Engineer: The target is the translationally-controlled tumor protein homolog from Dikarya.

Target sequence: MKLYKDILTGDDVFTDANPIQLVDDIAYEVDCAMITIGSVNVDTGANASAEEAEEGVDDQAVQVNNVVDSCKLQPTNFDKKSYLTYLKGYMKAVKKELESTNPGRVEGFEKGAAAFAKKIVNNFKNYEFYTTESMNPDGIVLLLNYREDGVTPFFTVWKDGLKEEKL

Starting minibinder: SAYLRALYPANVRSARRRYRKYLRLYRRLVRAGRAGSELGRYAARRLRDIVRWARRMRRTYLKRMQ

A model of the two together, with the target as the first chain:
Amino acid sequence: MKLYKDILTGDDVFTDANPIQLVDDIAYEVDCAMITIGSVNVDTGANASAEEAEEGVDDQAVQVNNVVDSCKLQPTNFDKKSYLTYLKGYMKAVKKELESTNPGRVEGFEKGAAAFAKKIVNNFKNYEFYTTESMNPDGIVLLLNYREDGVTPFFTVWKDGLKEEKL
Amino acid sequence: SAYLRALYPANVRSARRRYRKYLRLYRRLVRAGRAGSELGRYAARRLRDIVRWARRMRRTYLKRMQ
């Protein structure tokens, strides 16, 4: 099993226990699953309140994203301007690492990242944002969206911001 | 940096909402004698993680905004 870690913080991001697809040679898309924690008790009559059901929490069980749970990912918030400001600094940090570890990749990274960043901006309203466990403000940020079926969550994660560790 | 100043209040509000929801769940499970259940242990872990997360966010963001 391969563990993907943030090259800047060393924090866990995801594993290959989830389906991974490489897009544009620049980003992984990682399909998630919603898992249930707790047991469902079949009782007569009572349902979770509308507030608890809307939020995915009730007295019997909760629904959680399996990648968020396994890697202790932390939700965060961005608007478009703050994300682009963050991303400029992040891309500079990743480039610096690549210059040291894989200088031949640098040009491909810069061009691919610029092109992919435009796609993110054009689709910005559909993303939810997560950080890794340490919440380092300069570390990798994961973007959550849903597949066209409306129920399968997936993370988009910068390939060049990751290092692999064999478990 | 400037993006941290824009994000800090929203992140605090989000953490407070999540904390209250899991605290309500945990209290219900305690009253039902189910604090030791799988769900009860999960809720307790989430409460601790949210507090630790909020302390780390406060320390990091306020330091970077100085």

Analyst: All the structures and binding outcomes here are computed predictions, and none has been measured.

Engineer: How would binding shift if the binder took on Y3R?

Analyst: It would likely weaken. Y3, in the binder's first helix, rests against target S82, T85 and Y86 and hydrogen-bonds to the backbone of P137. The arginine cannot be placed reliably, but a flexible, charged chain may be a poor substitute for a broad ring. The starting design remains the parent sequence, the one each step builds on.

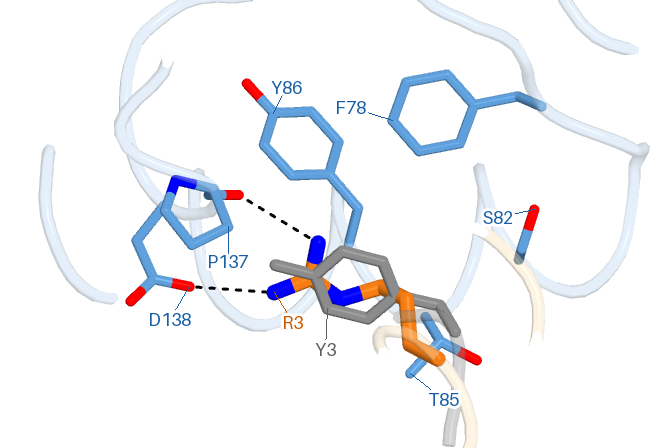
Binder mutation Y3R near target S82, T85, Y86 and P137, with the old side chain gray, the new one orange and target residues blue. Here and below, any dashes link polar atoms that lie close in one sampled model; the discussion ignores those that don't recur across predictions.

Engineer: Is the T60Q variant a stronger or weaker binder than the parent sequence?

Analyst: Neither, it is predicted to be about on par. T60, in the binder's second helix, lies against target P137. The glutamine's position is uncertain, so the contacts don't explain why it is tolerated. T60 stays.

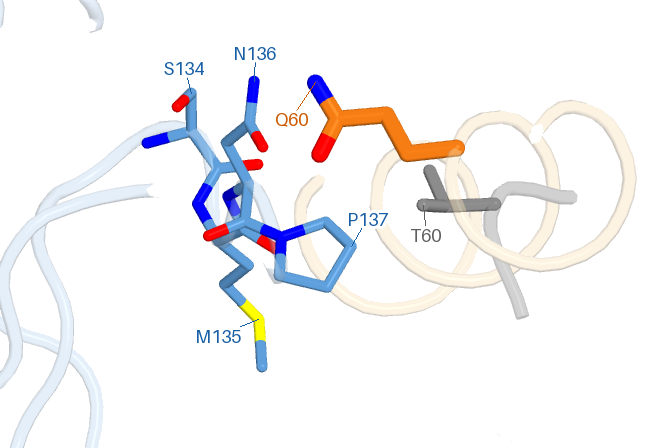
Binder mutation T60Q beside target S134, M135, N136 and P137.

Engineer: True or false: Y42E together with R45L makes this a weaker binder.

Analyst: True, in the prediction. On the second helix, binder Y42 covers target I37, V62 and V64, while binder R45 forms a salt bridge with target D69. Neither replacement is modelled with confidence. Putting a charge by a hydrophobic patch could hurt, as could removing the bridge, and this step cannot separate them. Both are dropped.

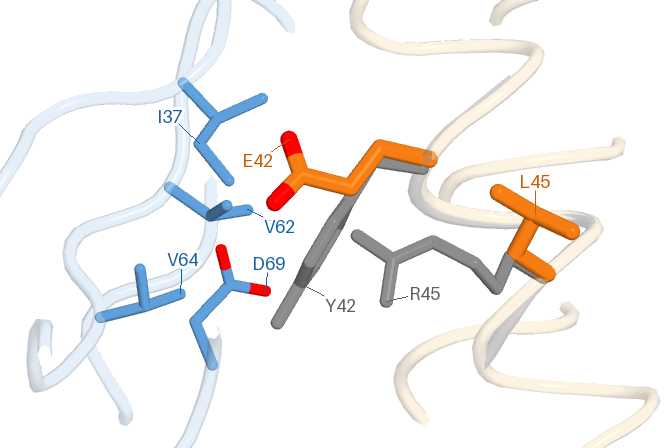
Binder mutations Y42E and R45L, overlaid on the earlier design's pose, with target I37, V62, V64 and D69.

Engineer: Is L7I likely to harm binding?

Analyst: No, it is predicted to help greatly. L7, in the binder's first helix, contacts target N77, F78 and S82, and isoleucine keeps N77 and F78. Binder Y3 now reaches target F78 too, while binder R45 loses its bridge to target D69. Branching closer to the backbone may let this end of the helix fit better, though the contacts hardly explain so large a gain. L7I joins the parent sequence.

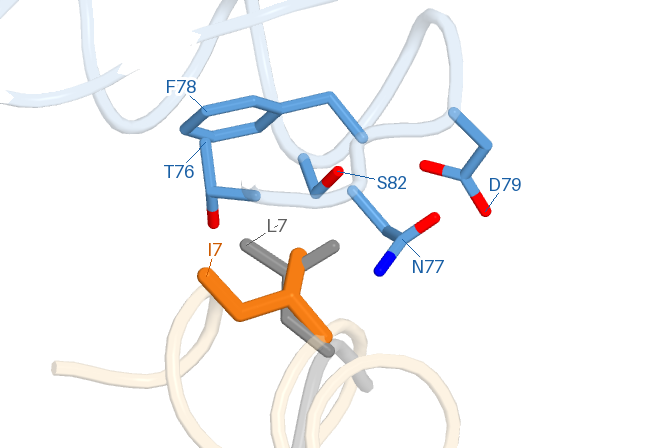
Binder mutation L7I with target N77, F78 and S82.

Engineer: Does the A6P variant lose or gain affinity relative to this new parent sequence?

Analyst: It is expected to lose affinity. Binder A6 only grazes target S82, and proline only grazes D79 and S82. With so little contact either way, the likelier cause lies within the binder's first helix, since proline lacks the amide hydrogen used in helical hydrogen bonding. A6 stays.

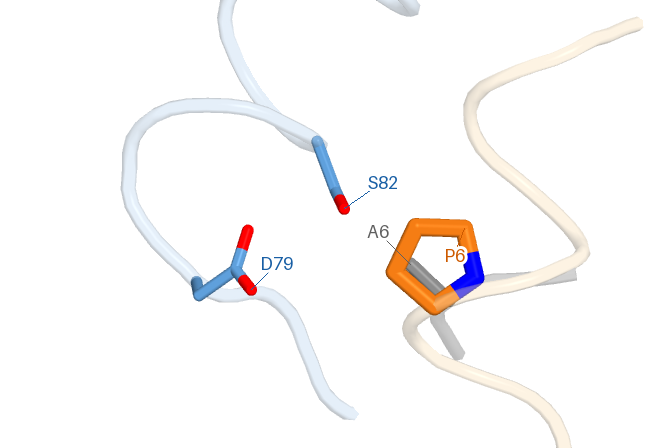
Binder mutation A6P near target D79 and S82.

Engineer: Would Y3W be a step backward?

Analyst: No, the prediction is more like standing still. Tryptophan keeps the tyrosine's contacts with target F78, S82, T85 and Y86, and leans on P137 instead of hydrogen-bonding to its backbone. Another large aromatic ring apparently serves about as well. The parent sequence keeps Y3.

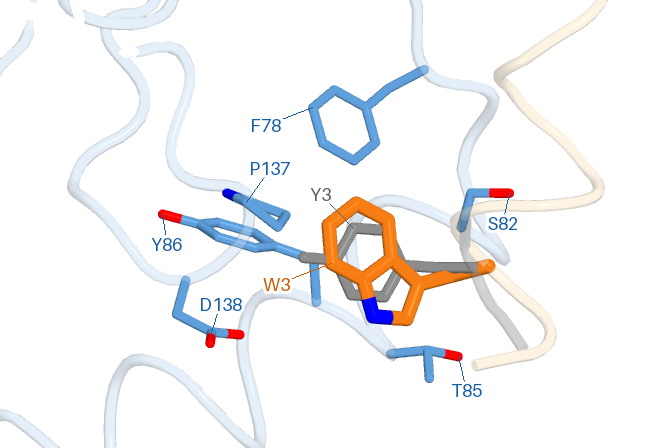
Binder mutation Y3W among target F78, S82, T85, Y86 and P137.

Engineer: How would binding shift with Y3S?

Analyst: It would probably weaken sharply. Serine retains contact with target T85 but loses F78, S82, Y86 and the bond to P137. It has a hydroxyl, as tyrosine does, yet seems far too short to span this surface. The mutation is dropped.

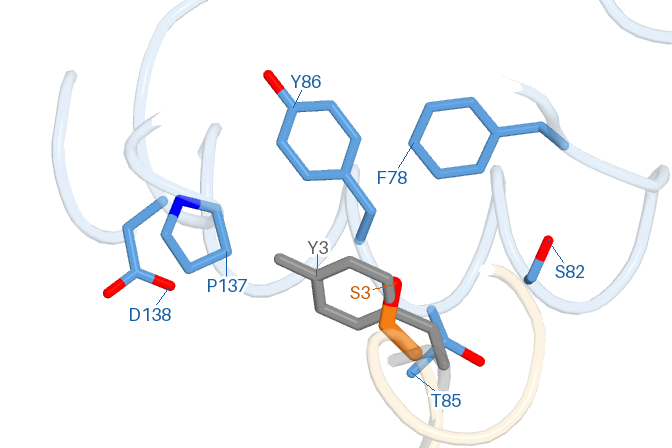
Binder mutation Y3S among target F78, S82, T85, Y86 and P137.

Engineer: Is a variant with both N11D and A15F stronger or weaker than the parent sequence?

Analyst: Much stronger, by prediction. Both sit in the binder's first helix. D11 preserves the asparagine's hydrogen bonds to target T76 and N77, including the one to N77's backbone. Binder A15 has no lasting contact, whereas phenylalanine reaches target M135, whose nonpolar side chain suits an aromatic ring.

Elsewhere, binder R18 gains a hydrogen bond to target Q74, and target D69 gains a hydrogen bond from binder Y42 and a salt bridge from binder R46. Binder Y42 leaves target V64, and binder R56 loses its bond to the target's E133 backbone. The new ring is a plausible contributor, but neither mutation appears alone, so the credit goes to the pair. Both enter the parent sequence.

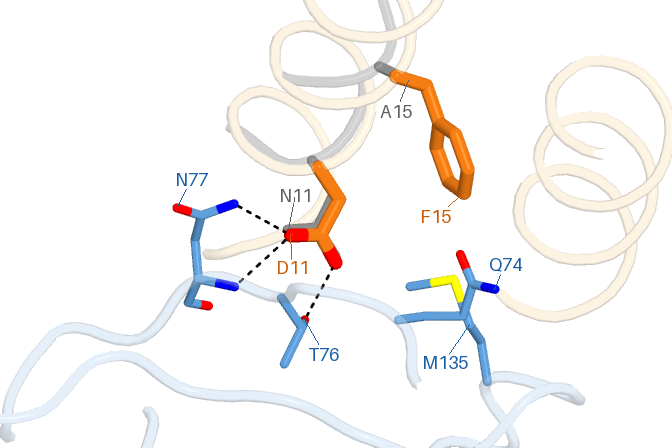
Binder mutations N11D and A15F with target Q74, T76, N77 and M135.

Engineer: True or false: L4T with Y61E weakens binding.

Analyst: True, and the predicted loss is large. Binder L4 on the first helix and Y61 on the second both press against target P137. Neither new side chain has a dependable placement, but making both more polar plausibly strips hydrophobic cover from the proline ring. Neither is kept.

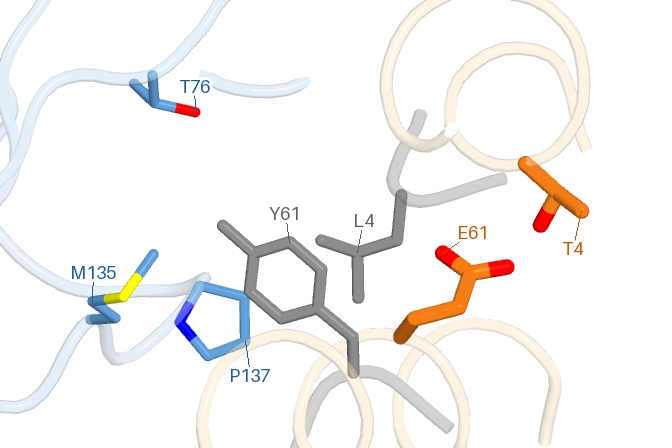
Binder mutations L4T and Y61E with target T76, M135 and P137.

Engineer: Is E38P likely to be harmful?

Analyst: Yes, likely harmful. E38, early in the binder's second helix, lies along target I37 and hydrogen-bonds to the backbone of G38. Proline loses that bond and merely brushes I37. Either loss could matter, as could its rigid backbone. E38 stays.

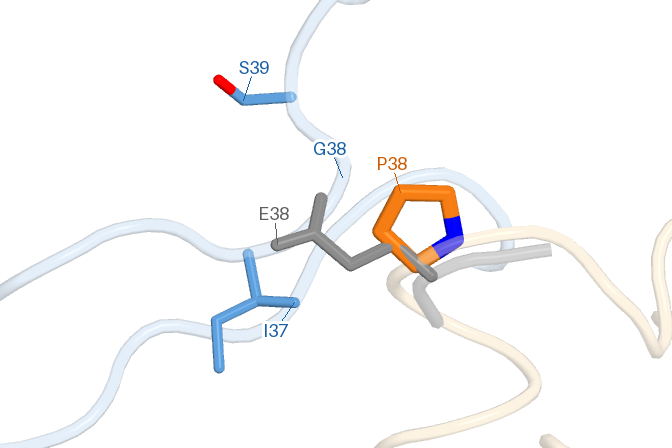
Binder mutation E38P beside target I37, G38 and S39.

Engineer: Does E38G lose or gain affinity?

Analyst: It loses predicted affinity. Glycine makes no persistent contact with the target. Binder L39 picks up target G38, but binder Y42 slips off target V62. Since both rigid proline and flexible glycine fall short, the glutamate's own interactions probably matter. The parent sequence is unchanged.

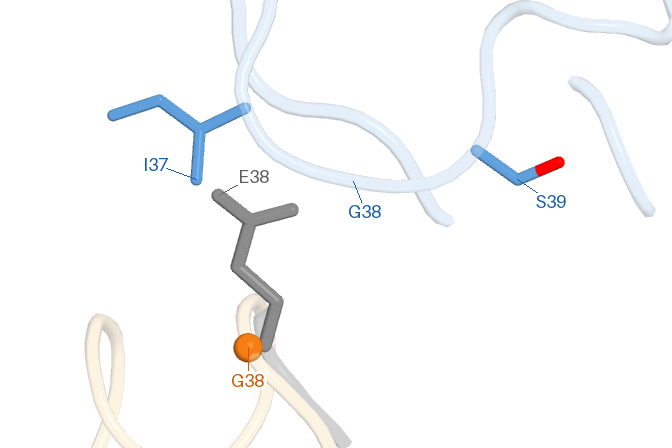
Binder mutation E38G beside target I37, G38 and S39.

Engineer: Would Y3K set the binder back?

Analyst: Yes, modelled binding worsens. Lysine keeps target Y86 and the bond to the P137 backbone, and adds a salt bridge with D138, but it gives up F78, S82 and T85. The charge pair apparently cannot repay the loss of a ring's broad coverage. Y3 stays.

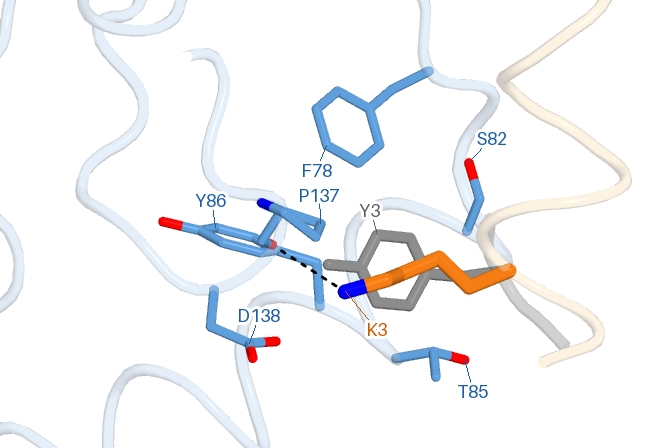
Binder mutation Y3K with target F78, Y86, P137 and D138.

Engineer: How would binding shift if the binder took on R56N?

Analyst: It would probably not shift. R56, on the binder's second helix, rests against target S134, while asparagine finds no stable partner on the target. That suggests the contact is dispensable. The parent sequence keeps R56.

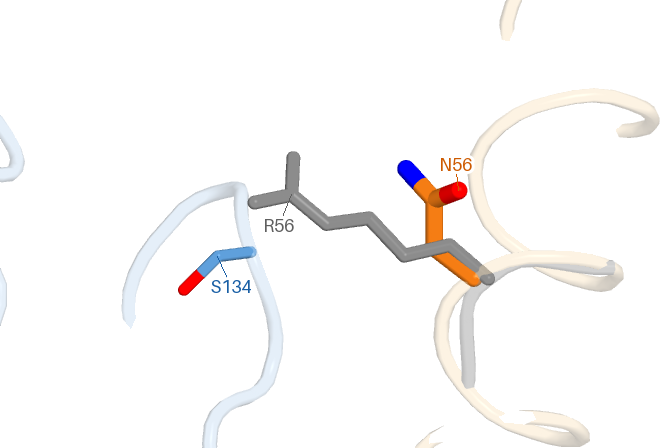
Binder mutation R56N near target S134.

Engineer: Is the L4S variant stronger or weaker than the parent sequence?

Analyst: Far weaker, in the prediction. Serine scarcely reaches target P137, where leucine makes solid contact, and neighbouring binder Y3 loses target F78. Leucine may therefore both cover the proline and help position the tyrosine. This fits the earlier step with L4T and Y61E, though Y61's share there stays unknown. L4 is retained.

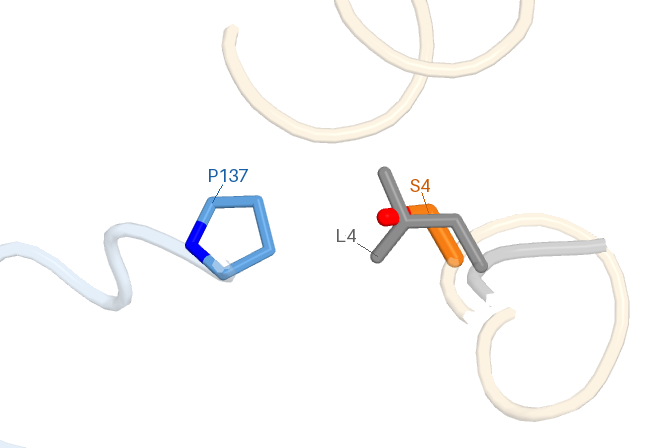
Binder mutation L4S near target P137.

Engineer: True or false: R56L makes it a weaker binder.

Analyst: True, it is computed to be much weaker. Leucine only skims target E133 and S134, and the loss comes despite new salt bridges from binder R24 and R28 to target E51 and E52, respectively. The contacts don't explain this, because asparagine gives up S134 without penalty. Perhaps the position needs a polar side chain. R56 stays.

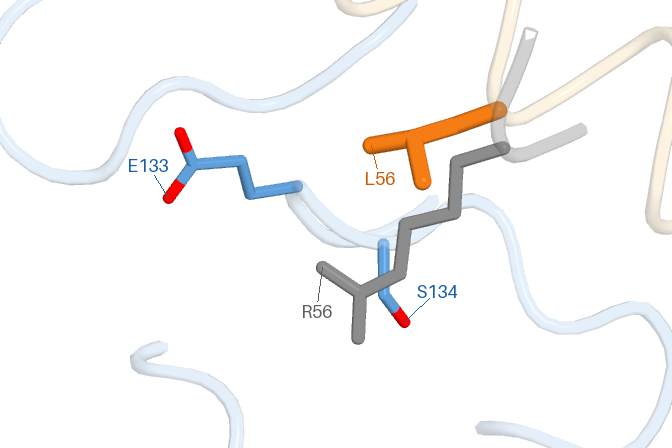
Binder mutation R56L near target E133 and S134.

Engineer: Is Y22E likely to harm binding?

Analyst: Yes, it likely does. Y22, in the binder's first helix, makes only glancing contact with target V64, and glutamate has no steady partner. Binder R56 regains its bond to the target's E133 backbone, but binder Y42 and R46 lose their polar links to target D69. The cost may be indirect, with the new charge unsettling those links. Y22 stays.

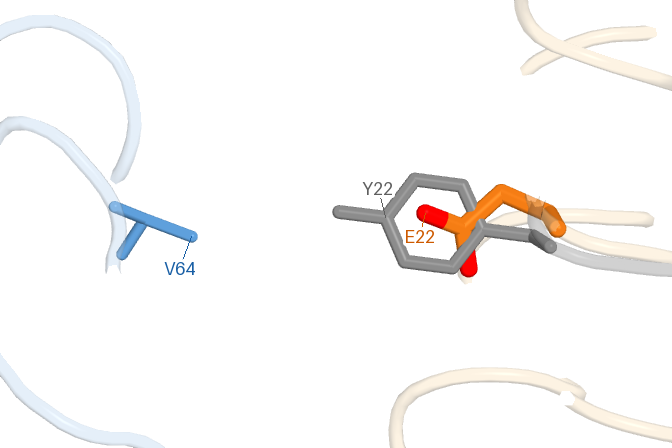
Binder mutation Y22E near target V64.

Engineer: Does E38Y lose or gain affinity relative to the parent sequence?

Analyst: It is predicted to lose affinity. Tyrosine still lies against target I37 but lacks the hydrogen bond to the G38 backbone. Proline, glycine and tyrosine all lose that bond, which makes it the likeliest common cause. E38 is kept.

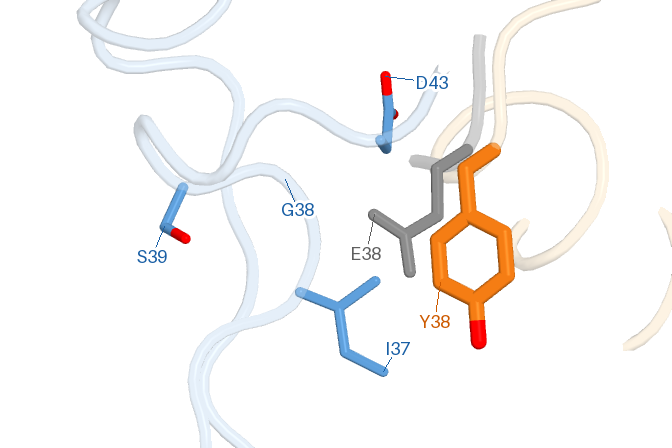
Binder mutation E38Y with target I37, G38, S39 and D43.

Engineer: Would D11H be a step backward?

Analyst: No, predicted binding stays about level. Histidine gives up the hydrogen bonds to target T76 and N77 and sits against T76 and M135. Binder Y3 also rearranges, bonding to the target's N77 backbone while losing T85, Y86 and its bond to P137. The new contacts may offset the lost ones. D11 stays.

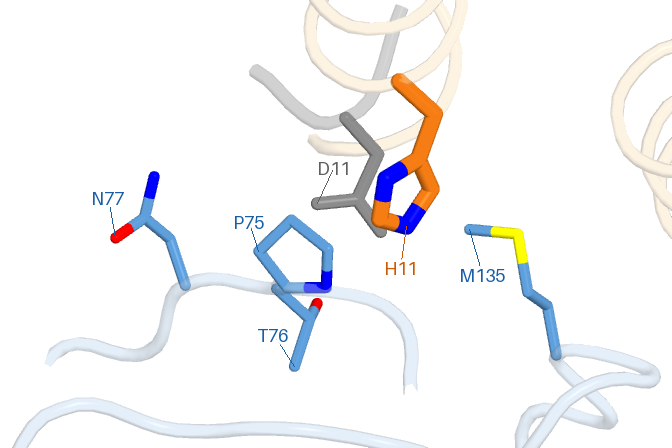
Binder mutation D11H with target P75, T76, N77 and M135.

Engineer: Which design comes out best overall?

Analyst: The one carrying L7I, N11D and A15F. It is predicted to bind far better than the start, and its interface is modelled with confidence.

Final sequence: SAYLRAIYPADVRSFRRRYRKYLRLYRRLVRAGRAGSELGRYAARRLRDIVRWARRMRRTYLKRMQ

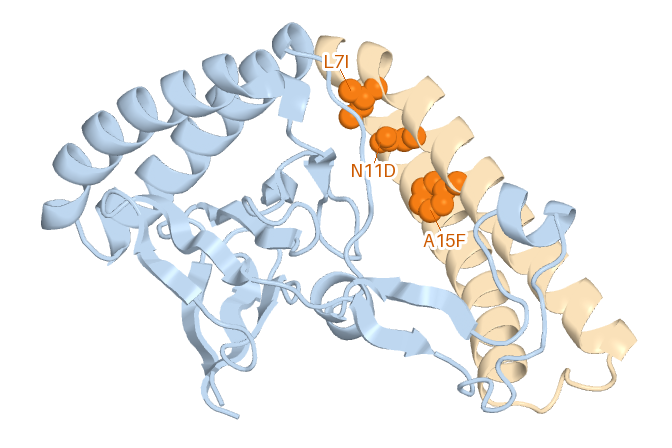
The whole final complex, with the target pale blue, the binder pale orange and the side chains changed by L7I, N11D and A15F as orange spheres.

Engineer: What does this target want from a binder?

Analyst: On the binder's first helix, the predictions favor a large aromatic at position 3 against target F78 through Y86, leucine at 4 against target P137, and isoleucine at 7 against target N77 and F78. They also favor binder D11 and F15 together, facing target T76, N77 and M135, although histidine does about as well at 11.

On the second helix, they favor glutamate at 38 for the target's G38 backbone. Binder L39 and Y42 cover target I37 and V62, binder R46, R52 and R64 pair with target D69, E133 and D138, and binder Y61 meets target P137, though no step isolates these. Binder position 56 tolerates asparagine, and 60 tolerates glutamine in the starting design.

The predictions argue against small or charged residues at binder position 3, small polar ones at 4, proline at 6, glutamate at 22, leucine at 56, the Y42E and R45L pair, and replacements at 38 that give up its hydrogen bond.